# A minibinder against a PemK/MazF family toxin

The target is a PemK/MazF family toxin from a type II toxin-antitoxin system of Lacticaseibacillus.

Target sequence: MTSKNEKIDLLRKWEPRCETFAGEVIDSPEAIRKSPFPHRGDIFWIELGENIGSEKNNFHPCIIASRDGYNHFSGMVSIIPGTSAPLDPHKNPHASTYKLHRGEFIVFKSTTSQLPKKTLFQTQQIRSISRNRLLAKIGTLTENELALLRSRIKDHLAI

Starting binder, 63 residues: MSDEEYVKKLAKIITDQFAKRRLKKVRKENPDMSDKEFKELKKNFLKFFYSKNYKRLKRSMLQ

Folding the sequences together gives this model.
């Protein structure tokens, strides 16, 4: 468990990086809009930084959940982050019997996803971020995986 | 590919993306800088930021 002082230190270390992202948007909004926009179902690495409580921190793979029109024009994306830790027996002694929570699903390593490990995506962690926080593209969901994503989003959001 | 090799690949990709945006701005703001000076700055920039990004990614992904 991270102590209060350790958390404060991590937040302070994140601040200059956060300022870099913020400054990029202010200094070069045209460059962000001219970059190739991500498509719904794409998988990227993302830098979430240092956040609060059960929010995800640091680097994670994520799925682009927002529609292409929004991604293209807004400079923003809605993303669903993933994590491998609950599925990794070196980090979770119960990894082999992990029970999916409502709104969760697993994406396996494949030629189209280029994930390093099987990854748990958690629709309860959906958030919108500025497009410049997206790092490396590593793949795109298959049609079956995209249908599963759609189902899990509906389940979590009760729609 | 090993987890270590993947982290190195990712660090390079992130560094190259960051460098492209920042070095373009440097070139624009310093039009009198020679090509030789710019190449040296680019080399040092890439080396420094790759090391920083690699350390951050390694801590996040391999711990």

The site spans target strands bearing Trp45, Phe59 and Leu135, along with neighbouring loops and helices. All structures and binding effects described here are computed predictions, not measurements. Each step mutates the best binder so far, called the baseline, and is compared with it.

## The binder's first helix

Step 1 combines D3L and R21K. The starting design has no dependable placement on the target, so neither old residue has assignable contacts. The variant scores below the baseline. It is also unplaced, leaving no contacts to explain the drop.

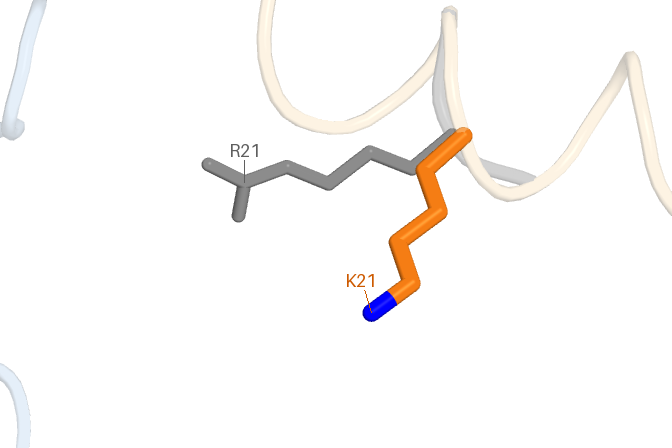
Close-up of R21K, with no target residue near enough to draw; close-ups show old side chains in gray, new ones in orange and target residues in blue. Dashes in these pictures mark polar contacts in a single prediction; some don't hold up in repeat predictions, and the text doesn't count them.

Step 2 pairs D3L with Y6R, again at positions without known partners. This too scores below the starting design, and the binding mode remains unresolved.

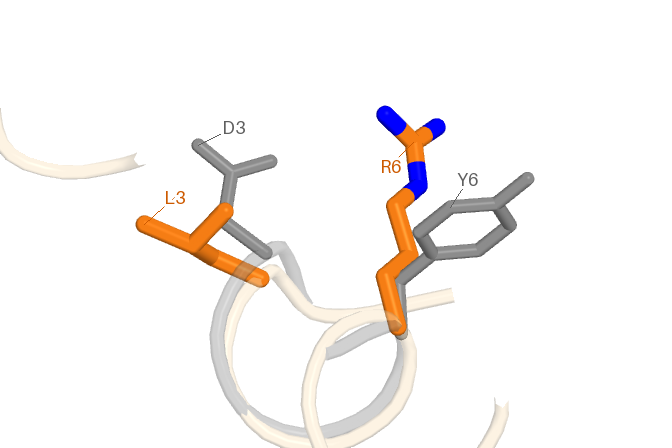
Close-up of Y6R and D3L, with no target residue near enough to draw.

Step 3 tries L10M and Q17E on the same unplaced binder. The pair scores above the baseline and is carried forward. A defined complex appears, with binder Met10 against target Trp45 and Ile138, and binder Glu17 against target Leu135. Flexible methionine may fit this hydrophobic surface better than branched leucine, though either mutation could be responsible.

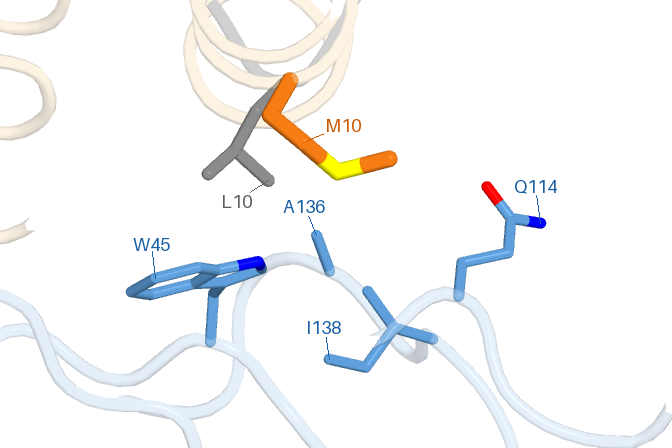
L10M with target Trp45, Gln114, Ala136 and Ile138.

## Around target Trp45 and Leu135

Step 4 makes Y6H alone. Binder Tyr6 hydrogen-bonds to target Trp45 and the backbone of Gln114, and rests against both residues and Pro116. The result scores far below the baseline. The complex is no longer reliably predicted, perhaps because histidine's smaller, more polar ring fills this spot poorly.

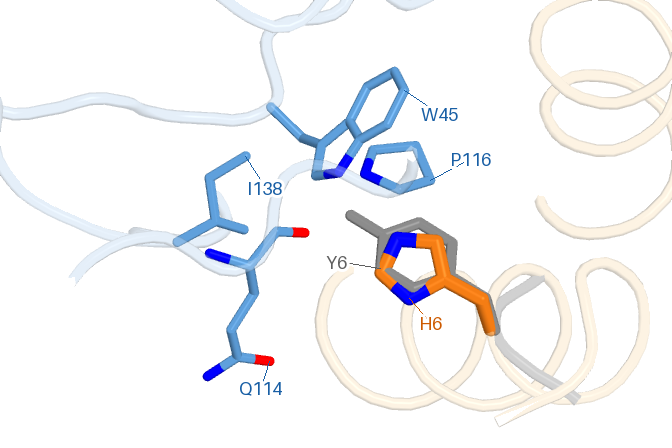
Y6H with target Trp45, Gln114, Pro116 and Ile138.

In step 5, Y6H is joined by E17R, which reverses the charge of the binder residue lying on target Leu135. Together they score far below the baseline, with no settled position on the target. Losing the tyrosine could account for this by itself.

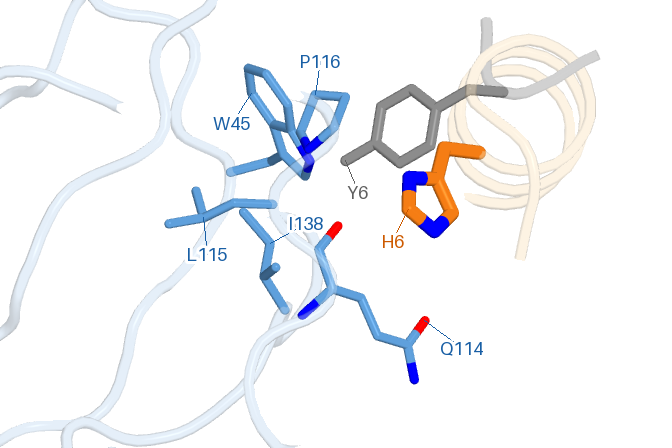
Y6H with target Trp45, Gln114, Leu115, Pro116 and Ile138.

Step 6 combines D3L with M10L. Binder Asp3 forms a salt bridge with target Lys117, while binder Met10 touches target Trp45 and Ile138. This variant scores far below the baseline, and its placement becomes uncertain. Leucine cannot form that salt bridge and may fit position 10 less well, but the two effects cannot be separated.

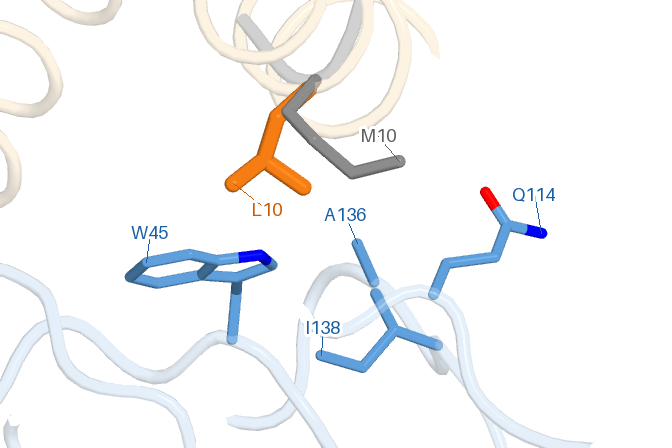
M10L with target Trp45, Gln114, Ala136 and Ile138.

Step 7 tests E17R alone, replacing the binder glutamate beside target Leu135. It scores below the baseline. No reliable complex emerges, so arginine seems unwelcome in this version of the binder, for reasons the contacts do not reveal.

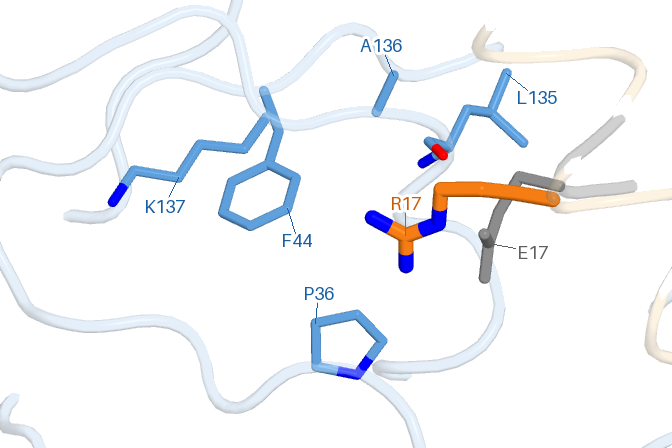
E17R with target Pro36, Phe44, Leu135, Ala136 and Lys137.

## The charged and polar rim

Step 8 brings D3E, I13V and F48Y. Binder Asp3 pairs with target Lys117, binder Ile13 grazes target Ala136, and binder Phe48, in the second helix, has no lasting partner. The trio scores above the baseline and replaces it.

The new residues keep those same roles. Elsewhere, binder Arg56 gains a hydrogen bond to target Asn58 and the backbone of binder Gln63 gains one to target Thr83, while binder Asn53 loses one to target Arg17. The longer glutamate may let the binder settle differently, but no single mutation can be credited.

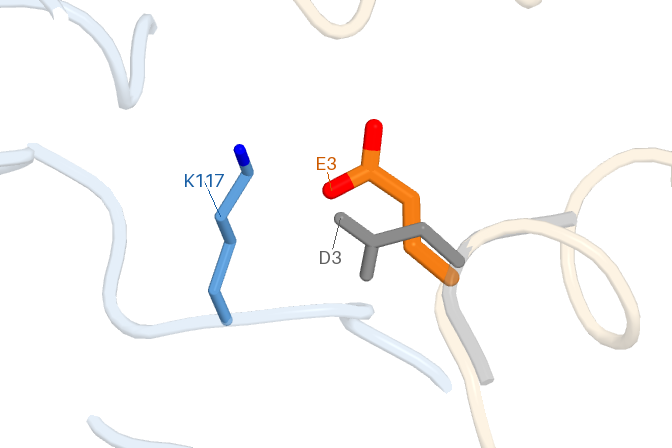
D3E with target Lys117.

Step 9 makes R22S and Q63K. Binder Arg22 lies on target Thr20 and forms a salt bridge with target Glu24. Binder Gln63 hydrogen-bonds to target His60 and, through its backbone, to target Thr83, Ser84 and Ala85. The pair scores far below the baseline.

In the binder, Ser22 holds no steady contact and Lys63 only brushes target Lys91. Binder Arg56 also loses contacts with target Arg17 and Asn58. Giving up polar anchors at two separate places probably explains the fall.

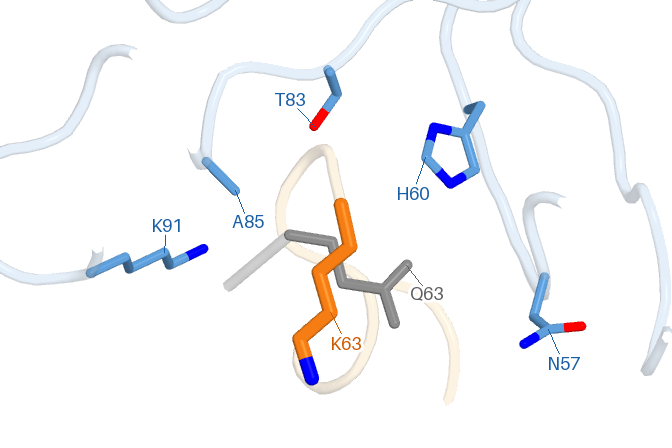
Q63K with target Asn57, His60, Thr83, Ala85 and Lys91.

## The hydrophobic face and its border

Step 10 introduces I14E and K25E. Binder Ile14 nestles against target Trp45, Phe59 and Leu135, and binder Lys25 forms a salt bridge with target Asp27. The variant scores far below the baseline and has no trustworthy placement. Either change is a plausible cause: one puts a charge among hydrophobic side chains, and the other sets an acid opposite an acid.

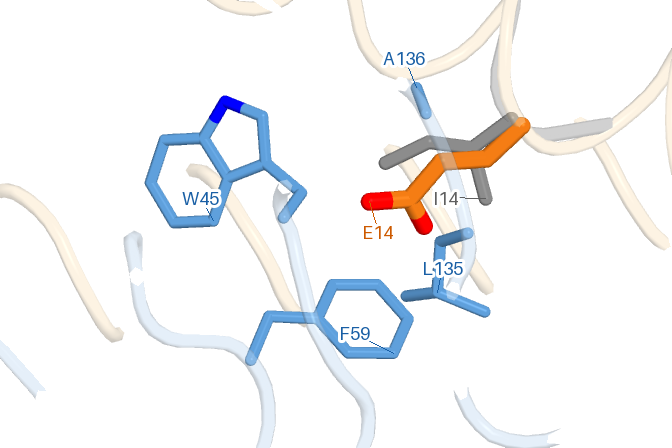
I14E with target Trp45, Phe59, Leu135 and Ala136.

Step 11 is the single mutation F18L, at a binder phenylalanine with no consistent target contact. It scores above the baseline and is kept. Binder Leu18 now sits against target Leu135, suggesting that the smaller aliphatic side chain fits where the rigid ring does not. The binder's Arg21 also gains a hydrogen bond to the backbone of target Leu134, although its Gln63 loses a backbone bond to target Ala85.

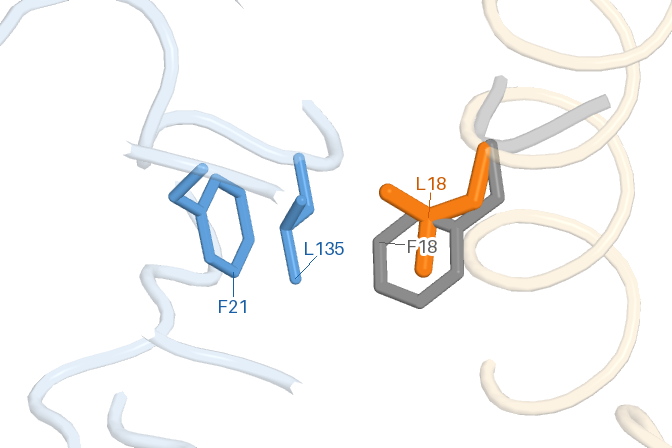
F18L with target Phe21 and Leu135.

Step 12 combines K24A and S60A. Binder Lys24 has no regular partner. Binder Ser60 hydrogen-bonds to target Asn58 and the backbone of Phe59, and also leans on Phe59. The double mutant scores above the baseline and takes its place.

Binder Ala24 still makes no steady contact, whereas binder Ala60 fits against both target Trp45 and Phe59. Among other shifts, the binder's Gln63 gains a hydrogen bond to the target Phe59 backbone, and its Glu3 loses a salt bridge to target Lys91. A small nonpolar residue may suit the aromatic pair better than a hydroxyl does. Alanine also favors helices, so both mutations could contribute.

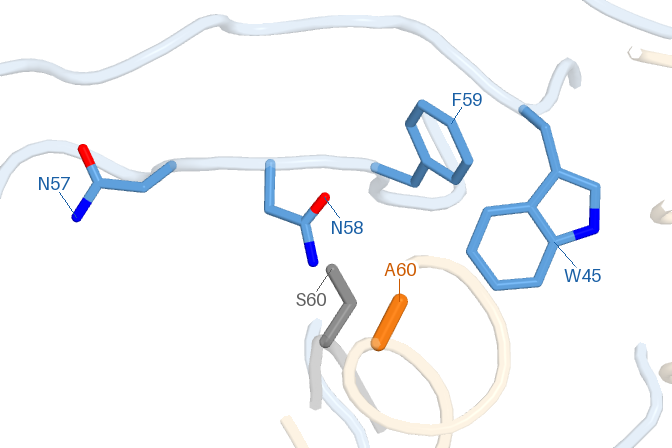
S60A with target Trp45, Asn57, Asn58 and Phe59.

## Binder positions 6, 17 and 62

Step 13 applies Y6H to this baseline, in which binder Tyr6 hydrogen-bonds to target Trp45 and lies against it and Pro116. The mutant scores far below the baseline. Its placement is again uncertain, so the intervening changes apparently cannot make up for the tyrosine.

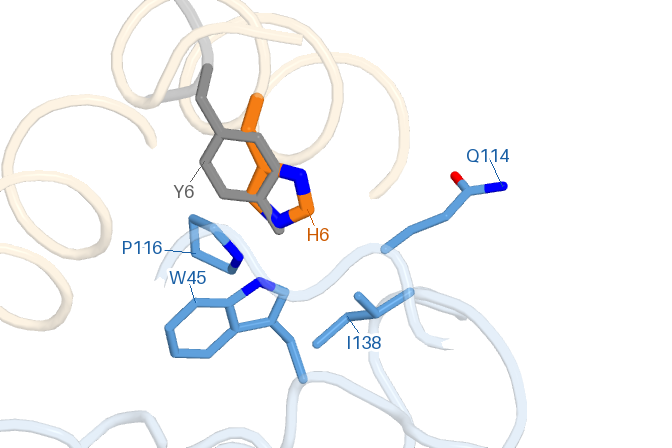
Y6H with target Trp45, Gln114, Pro116 and Ile138.

Step 14 takes Y6H together with E17R and L62E. Besides the tyrosine's contacts, binder Glu17 lightly touches target Ser35 and Leu135, and binder Leu62 skims target Ala85 and Lys91. The combination scores far below the baseline.

Here a complex is still predicted. Binder His6 keeps the hydrogen bond to target Trp45 and touches Trp45, Pro116 and Ile138. Binder Arg17 bonds to the backbone of target Asn132 and Leu134, and binder Glu62 forms a salt bridge with target Lys91. However, binder Arg21 loses its bond to target Asn132, and binder Arg22 its salt bridge to target Glu24. Those losses may matter, since the mutated residues' own contacts do not explain the drop.

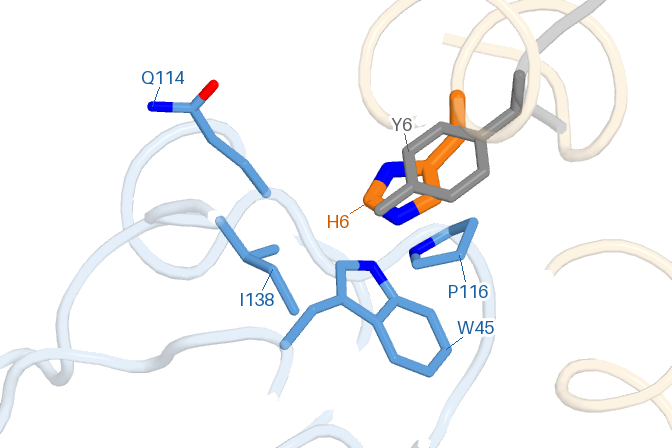
Y6H with target Trp45, Gln114, Pro116 and Ile138.

Step 15 uses just Y6H and L62E, replacing the binder's tyrosine on target Trp45 and its leucine near target Lys91. The pair scores far below the baseline, without a well-defined complex, much as Y6H does alone.

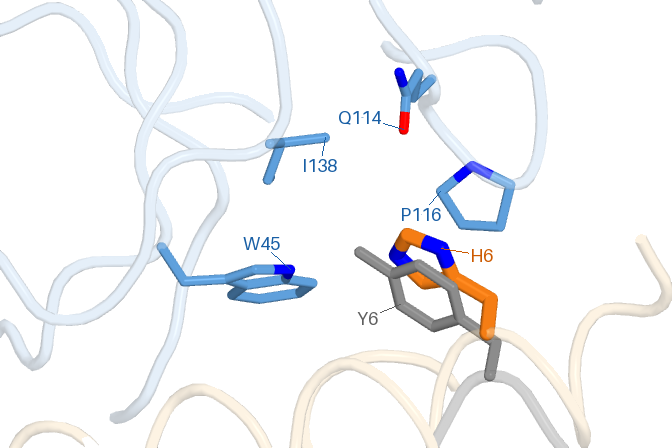
Y6H with target Trp45, Gln114, Pro116 and Ile138.

Step 16 makes E17R and L62E, at the binder's two light contacts near target Leu135 and Lys91. It scores about level with the baseline, which stays in place.

Binder Arg17 lies on target Ser35 and Leu135 and bonds to the backbone of Leu134 and Leu135, while binder Glu62 pairs with target Lys91. These gains may be offset by binder Gln63 losing its hold on target Phe59 and His60. Arginine at position 17 thus appears tolerable in this setting, unlike in step 7. Since step 14 differs only by Y6H, the comparison points to histidine as the cause of that large drop.

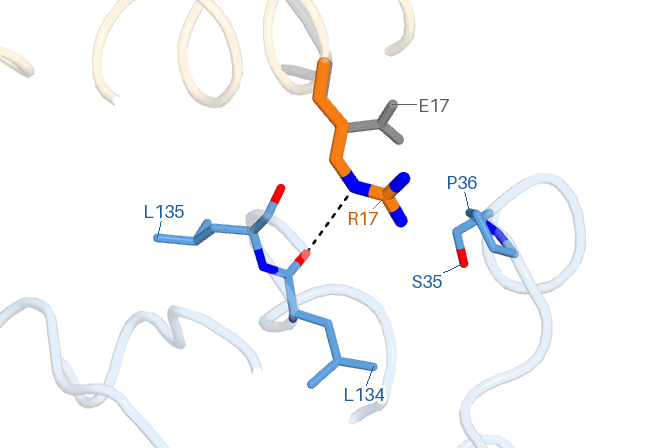
E17R with target Ser35, Pro36, Leu134 and Leu135.

## The whole interface

The best design comes from step 12 and carries D3E, L10M, I13V, Q17E, F18L, K24A, F48Y and S60A. It scores far above the starting design, and its interface is predicted with confidence.

Final sequence: MSEEEYVKKMAKVITDELAKRRLAKVRKENPDMSDKEFKELKKNFLKYFYSKNYKRLKRAMLQ

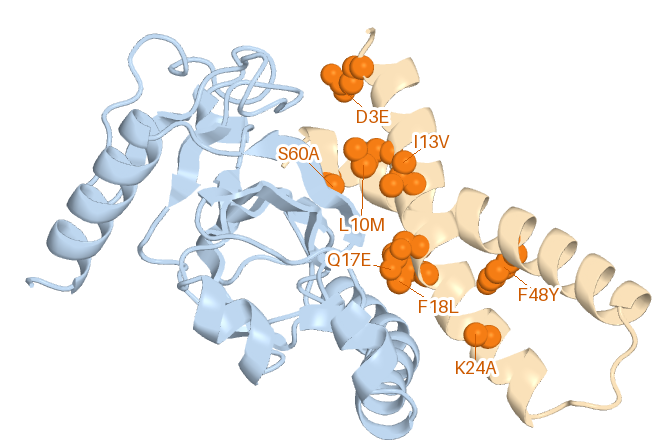
The final complex, with the target in pale blue, the binder in pale orange and side chains that differ from the start as orange spheres.

The predictions favor a nonpolar face covering target Trp45, Phe59 and Leu135. The binder supplies it with Met10, Ile14 and Leu18 from its first helix, and Leu57, Ala60 and Met61 from its second. Binder Tyr6 is the best-supported requirement, combining an aromatic ring against target Trp45 and Pro116 with a hydrogen bond to Trp45.

Around this patch, the models favor complementary charges: an acid at binder position 3 for target Lys117, arginines at 21 and 22 for target Glu24, lysine at 25 for target Asp27, and arginine at 56 for target Glu47. Binder Gln63 adds hydrogen bonds to target Phe59, His60 and Thr83 through Ala85.

The predictions argue against histidine at binder position 6 and prefer leucine to phenylalanine at 18. On the weaker evidence of paired mutations, they also discourage a charge at 14 and the removal of the rim's polar anchors.